Engineer: The nanobody covers a stretch of helices and a long, acidic loop on its target, an Alteromonadaceae protein annotated as a twin-arginine translocation pathway signal.

The target is: MERRALLKLIATATGAGLVCSPAMAVWEEQAPLTTVAQSGLSDATVALITELCETVLPRTDTPGAKDAGLPTFFIGMMREGYTAEQQKLMEAGFADVDARAKNQYGKLFVSLNNKQKTELASALDTEALAFNNGESTGWDGSDYEGLPHYFTLYKQLMIFGFFTSKVGGTQVLRHVDIPGDYRDIEYKKGDKAWMTVWPL

The starting binder is: EVQLVESGGGLVQPGGSLRLSCAASGFVIYVYPMHWVRQAPGKGLEWIGRINRLDNTKYAPSLKSLVTISRDNSKNTLYLQMNSLRAEDTATYYCVRVTYTDEDDRSYHWGQGTTVTVSS

Folding the sequences together gives this model.
Amino acid sequence: MERRALLKLIATATGAGLVCSPAMAVWEEQAPLTTVAQSGLSDATVALITELCETVLPRTDTPGAKDAGLPTFFIGMMREGYTAEQQKLMEAGFADVDARAKNQYGKLFVSLNNKQKTELASALDTEALAFNNGESTGWDGSDYEGLPHYFTLYKQLMIFGFFTSKVGGTQVLRHVDIPGDYRDIEYKKGDKAWMTVWPL
Amino acid sequence: EVQLVESGGGLVQPGGSLRLSCAASGFVIYVYPMHWVRQAPGKGLEWIGRINRLDNTKYAPSLKSLVTISRDNSKNTLYLQMNSLRAEDTATYYCVRVTYTDEDDRSYHWGQGTTVTVSS
Repeated sequence: MERRALLKLIATATGAGLVCSPAMAVWEEQAPLTTVAQSGLSDATVALITELCETVLPRTDTPGAKDAGLPTFFIGMMREGYTAEQQKLMEAGFADVDARAKNQYGKLFVSLNNKQKTELASALDTEALAFNNGESTGWDGSDYEGLPHYFTLYKQLMIFGFFTSKVGGTQVLRHVDIPGDYRDIEYKKGDKAWMTVWPL
Repeated sequence: EVQLVESGGGLVQPGGSLRLSCAASGFVIYVYPMHWVRQAPGKGLEWIGRINRLDNTKYAPSLKSLVTISRDNSKNTLYLQMNSLRAEDTATYYCVRVTYTDEDDRSYHWGQGTTVTVSS
């Protein structure tokens, strides 16, 4: 995938330009150095991240996030490609996902069925898009500091990691809606990787 | 359901200090801008201040030296510290979560309020 096409995809799918350190721009050919064990994340948080990744980029007739090793990439790159303040927001977001799951379904996210996971992720994406497109119209007119919703940070990292992976870049982007046709190697809005969670 | 529950109100003498709490459930307070707003009897709403997702605070100019907003993320609780209280600070105090709906409109979630009465 051309870098410009990937950046356009991320901006289109998340309603915001890519938010990461400059190091993310060079990740296409490299795995992060930080392992899951070195991340300092609990097993519960790792399981949550794994299920979030698969919810956003599910396995269908094409490979999903788990098939691409996306959860491991996500964890490592969260530690290496984001500022300490961005990491705090992303980690607070994991707790918020579970608070929302518990409030709405009485269970932690990992314990939800696929329909419930999809409903929760879709609601978060809708909220994140509205949040990112909102103006600073609060009482003081400056509530937003140019930092997108935490779910946008997740989605951007997931899209980047998936479509720069060998699996995502070679097996998912080469499929179109017509079975057996491998001529379209460029991701387009509404491709199958989005359609279960991310409507246009 | 998202809930905000304020507490710590009551009767206080002029010149006194009081700390109000706002316990949040159904969401994590760190991921949204949080505000304090008050309403004196028979008057309109008055914005006190906010703390954003980067822990930066902003206050109404008239209250800037008298109030401090903080939060304890481990307790999912927002605080309003008020000092040098005056009779005109008698009001119902609300915490407010600000987010957006899918149409770019701001959405406000309000607590039930806690009443502060300042009298000698």

How do they meet?

Analyst: The binder's CDR1 lies against the helices, CDR2 and CDR3 reach the loop, and framework residues surround target Trp139. Numbering is sequential along each chain, not by an antibody scheme. All the structures and binding effects here are computed predictions, not laboratory measurements.

Engineer: What about the binder mutations p.Leu54Phe and p.Tyr100Asp? Leu54 in CDR2 touches target Glu85 and Glu145. Tyr100 in CDR3 rests on target Ala130, Phe131 and Gly134 and hydrogen-bonds to the Glu135 backbone.

Analyst: This candidate ranks lower than the start, which remains the current lead. The model cannot place it reliably. Trading a ring for a carboxylate beside an acidic loop may hurt, but so may the extra bulk at 54.

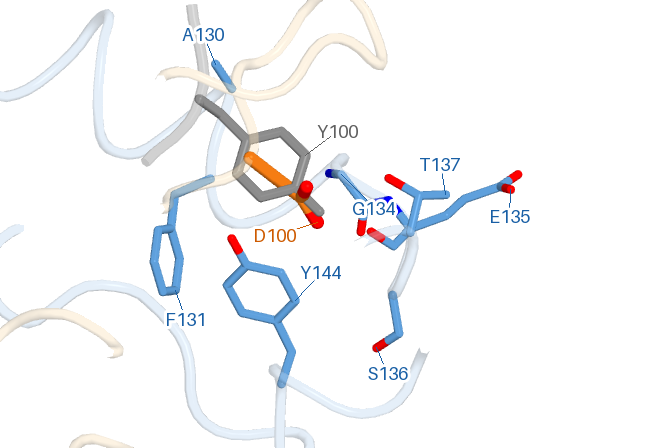
Binder p.Tyr100Asp is overlaid on the earlier pose near target Ala130 and Phe131, with the old side chain gray, the new orange and target residues blue. In every panel, a dashed line is a polar contact in that particular model; some don't hold up in repeat predictions, and the text doesn't count them.

Engineer: And p.Val98Asp with p.Asp102Arg, both in CDR3? Val98 has no consistent contact, while Asp102 leans on target Thr126.

Analyst: Computed binding goes up, making this the current lead. Asp98 finds no steady partner and Arg102 only grazes target Ala130, so the contacts don't explain the gain.

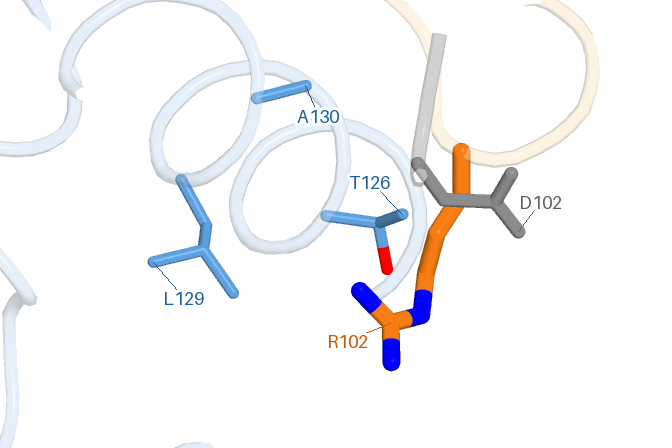
Binder p.Asp102Arg appears beside target Thr126, Leu129 and Ala130.

Engineer: How does p.Arg50Lys fare with p.Tyr100Glu? Arg50 in CDR2 forms a salt bridge with target Asp143, and Tyr100 lies against target Phe131 and Gly134.

Analyst: The modelled interaction gets much weaker, with no dependable pose. Lysine keeps the charge but lacks arginine's broad hydrogen-bonding head, and glutamate again replaces a ring with an acid. Either could be responsible.

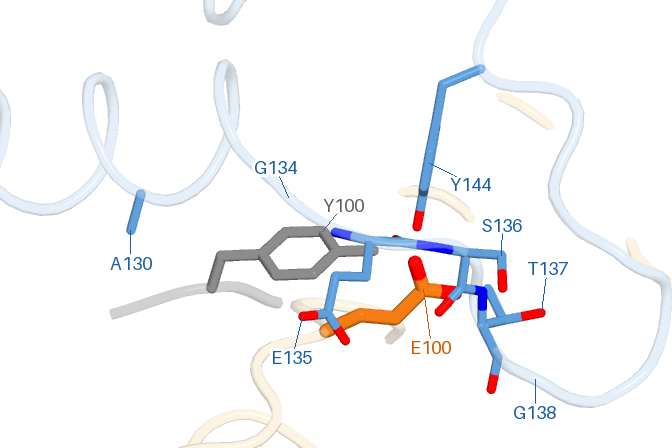
Binder p.Tyr100Glu is overlaid on the earlier pose near target Gly134 and Glu135.

Engineer: Consider p.Asn52Asp and p.Asp105Pro. Asn52 in CDR2 brushes target Asp143 and Glu145, while Asp105 in CDR3 has no regular partner.

Analyst: The pair is predicted to improve binding and joins the current lead. Pro105 settles against target Gly138 and Trp139. Asp52 touches target Glu145 despite their like charges, and binder Arg53 now contacts that glutamate too. Proline against tryptophan is a plausible benefit, though this candidate doesn't separate the mutations.

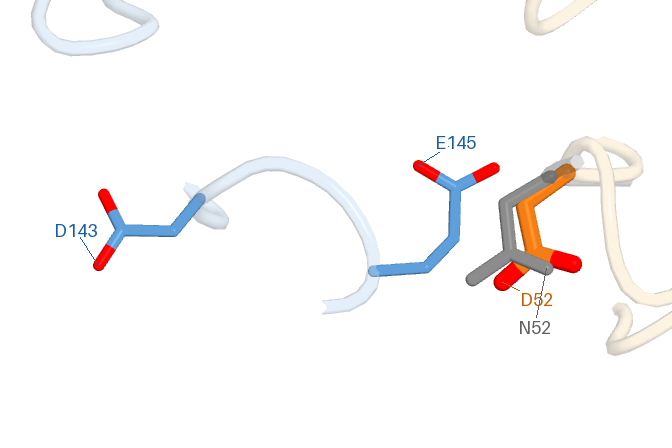
Binder p.Asn52Asp is shown with target Asp143 and Glu145.

Engineer: What does p.Tyr32Arg do? This CDR1 tyrosine hydrogen-bonds to target Arg100 and Glu127.

Analyst: Computed binding goes down. Arg32 makes a salt bridge with target Glu127 but also approaches target Arg100. A neutral hydroxyl can serve both partners, whereas a positive group probably attracts one and repels the other.

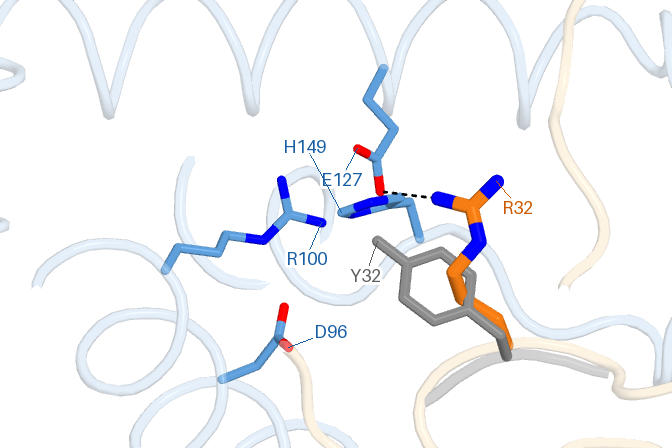
Binder p.Tyr32Arg sits among target Asp96, Arg100, Glu127 and His149.

Engineer: Take p.Asp52Glu with p.Arg53Met. Asp52 touches target Glu145. Arg53 in CDR2 forms a salt bridge with that glutamate, lies on target Phe131 and Leu147, and hydrogen-bonds to the backbone of Leu147 and Pro148.

Analyst: By the model, this candidate is less likely to bind. It docks differently, with Glu52 near the like-charged target Asp125 and Met53 against target Lys155. Losing arginine's polar contacts may loosen the original pose.

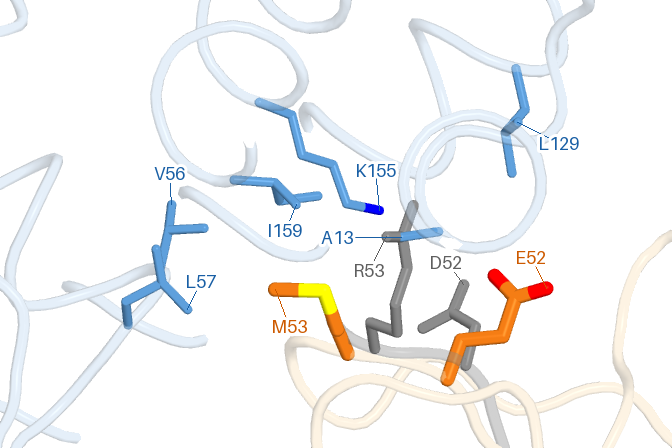
Binder p.Asp52Glu and p.Arg53Met appear near target Leu129, Lys155 and Ile159, with the old binder overlaid on the new pose.

Engineer: What of p.Phe27Ile and p.Tyr32Trp in CDR1? Phe27 skims target Asp96 and Ala99, and Tyr32 bonds to target Arg100 and Glu127.

Analyst: Computed binding is about level, so the current lead stays. Ile27 just reaches target Asp96, while Trp32 spreads over target Glu127, Phe131 and His149. Broader aromatic contact may offset the lost hydrogen bonds.

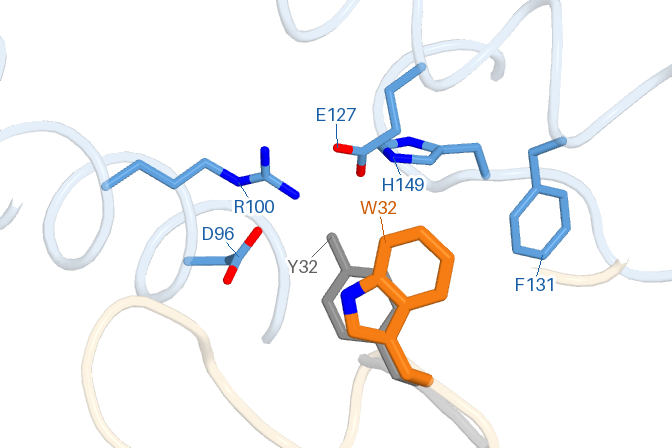
Binder p.Tyr32Trp is drawn with target Glu127, Phe131 and His149.

Engineer: And p.Asp52Gly with p.Thr101Arg? Asp52 adjoins target Glu145, and Thr101 in CDR3 lightly touches target Ala130 and Glu135 through Thr137.

Analyst: The candidate ranks about the same and isn't kept. Gly52 grazes target Asp143, and Arg101 grazes target Ala130. Neither position seems to bear much load here.

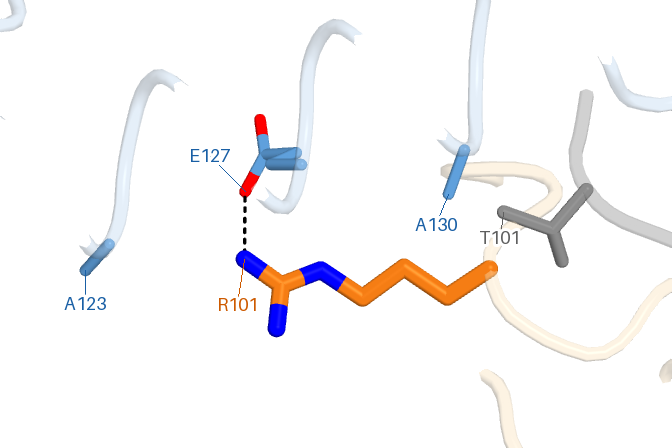
Binder p.Thr101Arg is shown near target Ala123, Glu127 and Ala130.

Engineer: How about p.Tyr30Leu with p.Asp52Asn? Tyr30 in CDR1 contacts target Lys88 and Ala92, hydrogen-bonding to the lysine, and Asp52 still sits against target Glu145.

Analyst: The modelled interaction gets stronger, and this becomes the current lead. Leu30 keeps both helix contacts without the hydrogen bond, and Asn52 meets target Glu145 without a charge conflict. Binder Val96 gains contact with target Trp139, and binder Tyr100 bonds to the target Asp143 backbone. Either compact packing or reduced repulsion could be helping.

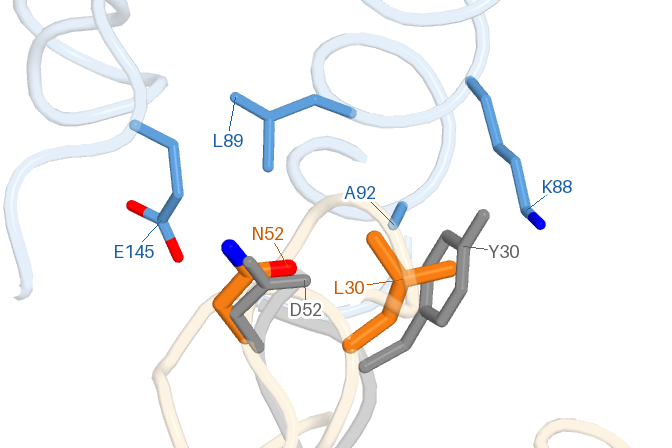
Binder p.Tyr30Leu and p.Asp52Asn appear with target Lys88, Leu89, Ala92 and Glu145.

Engineer: What happens with p.Tyr32Asp and p.Arg53Gly? Tyr32 now bonds to target Arg100, Glu127 and His149. Arg53 engages target Leu89, Phe131, Glu145, Leu147 and Pro148.

Analyst: Computed binding drops sharply, and no trustworthy pose emerges. Two well-connected side chains vanish together, and an aspartate would plausibly be repelled by target Glu127.

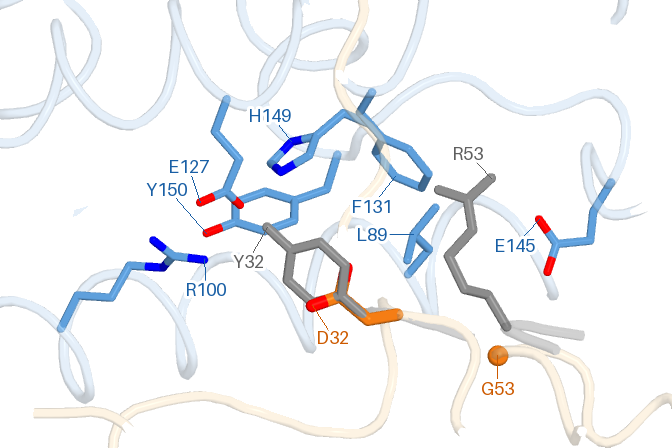
Binder p.Tyr32Asp and p.Arg53Gly are overlaid on the earlier pose near target Arg100, Glu127, Phe131 and Glu145.

Engineer: And p.Asn52Asp alone, where the asparagine rests on target Glu145?

Analyst: Predicted binding hardly moves, so Asn52 stays. Asp52 keeps the contact despite the like charge, while binder Tyr100 loses its packing against target Asp143. This suggests that the earlier gains owe more to Pro105 and Leu30 than to the accompanying mutations at 52.

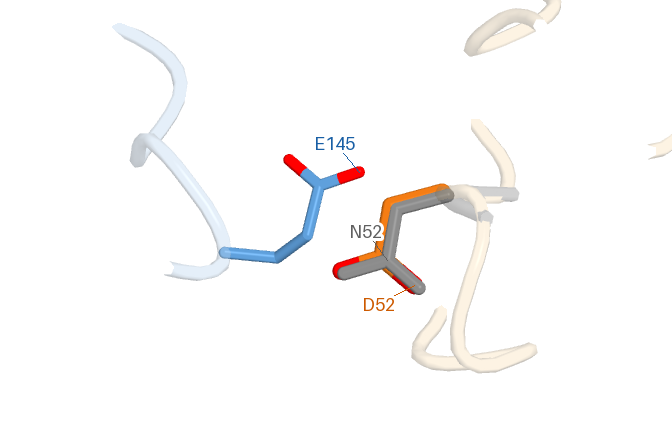
Binder p.Asn52Asp is drawn beside target Glu145.

Engineer: Suppose we pair p.Tyr32His with p.Arg53Ser. Tyr32 bonds to target Arg100, Glu127 and His149, and Arg53 holds the target loop around Glu145.

Analyst: That candidate ranks far lower, and its placement is uncertain. Both replacements can form hydrogen bonds, so polarity alone seems insufficient. They may lack the reach, and serine also lacks the charge.

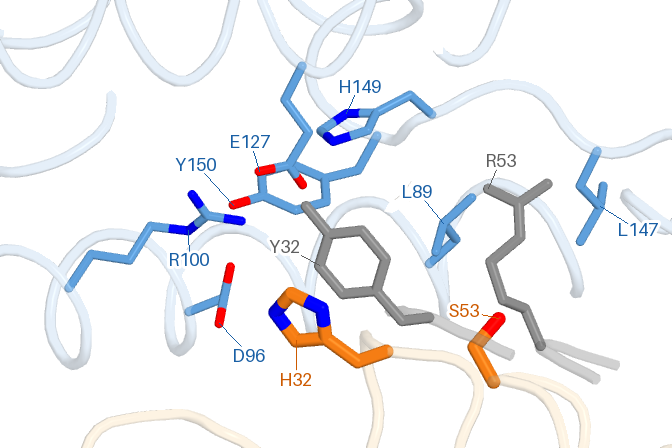
Binder p.Tyr32His and p.Arg53Ser appear with target Arg100, Glu127, Leu147 and His149.

Engineer: What about p.Arg53Leu by itself? The arginine combines packing against target Leu89, Phe131 and Leu147 with backbone hydrogen bonds and the Glu145 salt bridge.

Analyst: It is predicted to impair binding severely, leaving no reliable pose. This isolates position 53. Leucine offers hydrophobic surface, so the missing ingredients are probably arginine's length, charge and hydrogen-bond donors.

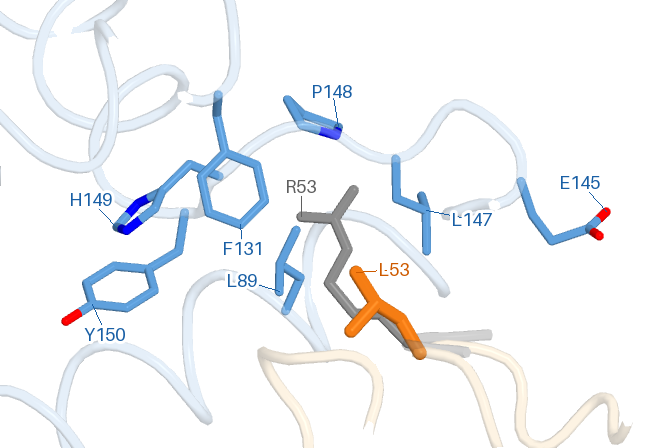
Binder p.Arg53Leu is shown with target Phe131, Glu145, Leu147 and Pro148.

Engineer: And next door, p.Leu54Glu? The leucine nestles against target Glu85, Glu145 and Leu147.

Analyst: The modelled interaction weakens. Glu54 retains only target Leu147, although binder Asn52 gains a hydrogen bond to target Glu145. An acid between two glutamates is probably repelled.

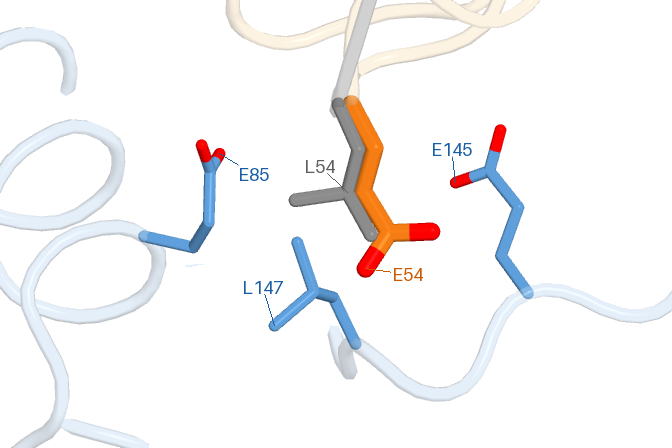
Binder p.Leu54Glu sits near target Glu85, Glu145 and Leu147.

Engineer: How does p.Arg102Ala fare? In the current lead, Arg102 forms a salt bridge with target Glu135.

Analyst: It ranks higher and is carried forward. Ala102 merely brushes target Ser136 and Thr137, so the contacts offer no clear reason. An exposed salt bridge can be worth little, and a small side chain may let CDR3 settle more easily.

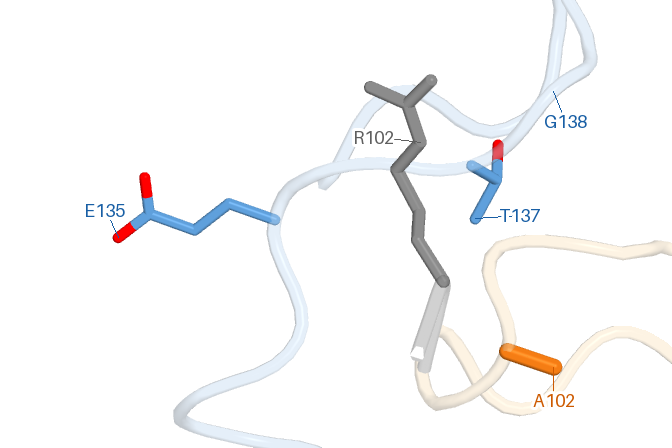
Binder p.Arg102Ala appears beside target Glu135, Thr137 and Gly138.

Engineer: Take p.Leu54Ser with p.Thr99Asp. Leu54 still touches target Glu85, Glu145 and Leu147, and Thr99 in CDR3 skims target Phe131.

Analyst: Computed binding goes down. Ser54 hydrogen-bonds to target Glu85 but gives up the packing, and Asp99 has no stable contact. Binder Tyr32 also loses target Phe131, and binder Arg50 loses target Gly141. The new bond apparently can't repay those losses, whichever mutation causes them.

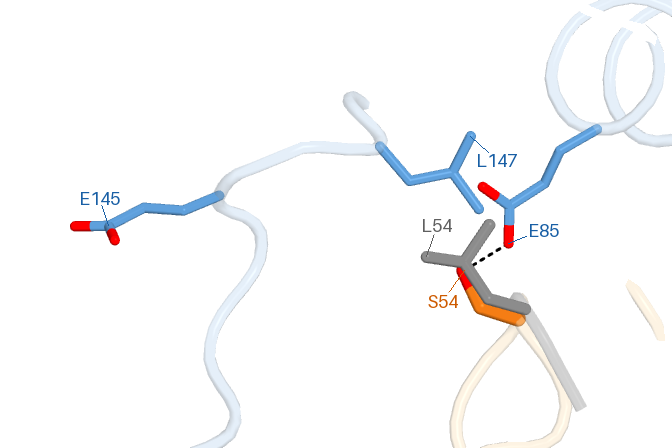
Binder p.Leu54Ser is drawn with target Glu85, Glu145 and Leu147.

Engineer: What of p.Leu54Trp with p.Tyr100Phe? Leu54 has the same partners. Tyr100 now lies along target Phe131, Gly134 and Ser142 through Glu145, hydrogen-bonding to Glu145 and the Asp143 backbone.

Analyst: The model finds this candidate far less likely to bind and can't settle on a pose. Phenylalanine lacks tyrosine's hydroxyl, and tryptophan may crowd position 54. Their shares of the loss are unknown.

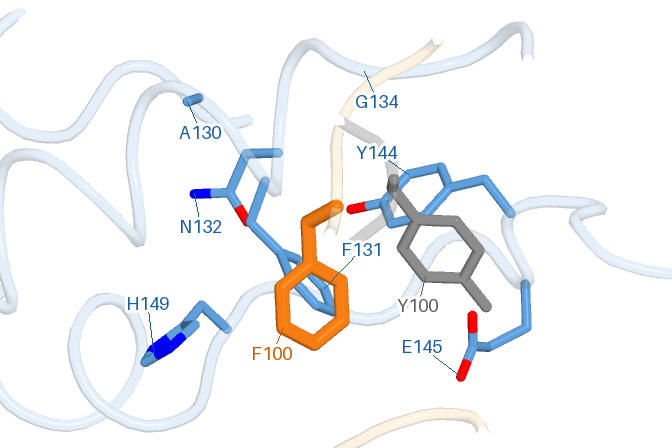
Binder p.Tyr100Phe is overlaid on the earlier pose near target Phe131, Tyr144 and Glu145.

Engineer: And p.Gly26Asp with p.Glu103Arg? Gly26 in CDR1 faintly contacts target Ala99, Arg100 and Asn103, while Glu103 in CDR3 brushes target Ser136 through Gly138.

Analyst: Computed binding falls steeply. Asp26 rests on target Asn103, and Arg103 grazes target Glu135. Farther away, binder Arg50 and Tyr100 lose their hydrogen bonds to the backbone of target Gly141 and Asp143, respectively. The local contacts don't explain so large a drop, though altered loop shapes might.

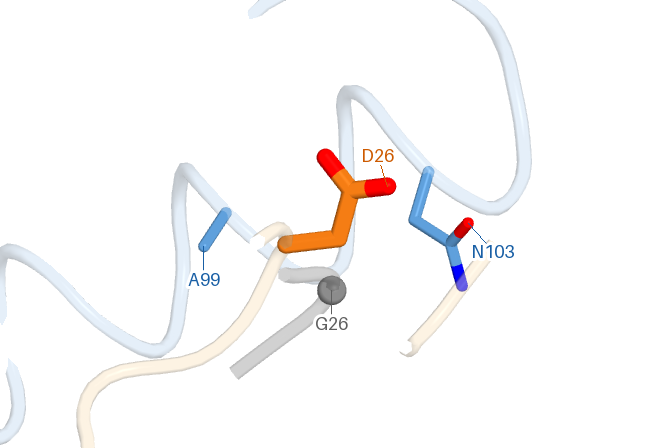
Binder p.Gly26Asp is shown beside target Ala99 and Asn103.

Engineer: Which candidate is best overall?

Analyst: The one carrying p.Tyr30Leu, p.Val98Asp, p.Asp102Ala and p.Asp105Pro relative to the start. It ranks far higher than the starting binder, and its interface is confidently predicted.

Its sequence is: EVQLVESGGGLVQPGGSLRLSCAASGFVILVYPMHWVRQAPGKGLEWIGRINRLDNTKYAPSLKSLVTISRDNSKNTLYLQMNSLRAEDTATYYCVRDTYTAEDPRSYHWGQGTTVTVSS

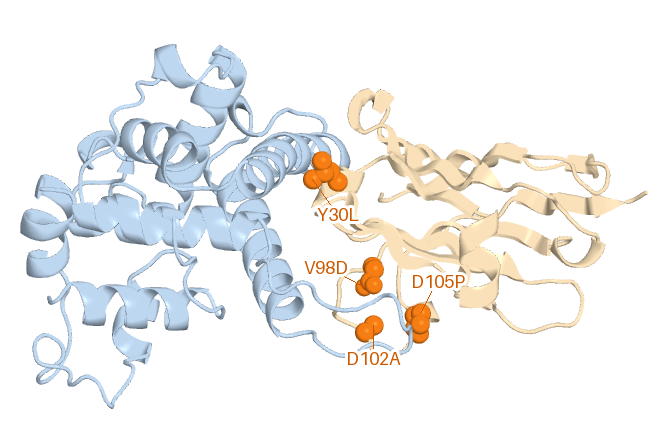
The whole complex shows the target in pale blue and the binder in pale orange, with side chains that differ from the start as orange spheres.

Engineer: So what does this target want from a binder?

Analyst: The predictions favor arginine at binder position 53, pairing with target Glu145 and bonding to the loop backbone. At binder position 32 they favor a large neutral aromatic, tyrosine or apparently tryptophan, beside target Arg100 and Glu127. Binder Arg50 and Tyr100 also grip the loop and look worth keeping, though the evidence comes only from paired mutations.

Leucine suits binder position 30 against the helix, and position 54 between target Glu85 and Glu145. Target Trp139 is enclosed by binder His35, Val37, Trp47, Val96, Pro105 and Trp110, suggesting a need for rings and nonpolar side chains there. Binder Asp98 ends up hydrogen-bonded to target Ser142, position 52 tolerates several small residues, and alanine outranks arginine at 102.

In the binder, the predictions argue against charge at 32, an acid at 54 and replacing Arg53. Less certainly, they disfavor serine or bulky rings at 54, acids at 100, and Asp26 combined with Arg103. Even on this acidic surface, positive charge seems useful mainly where it also packs closely and makes hydrogen bonds.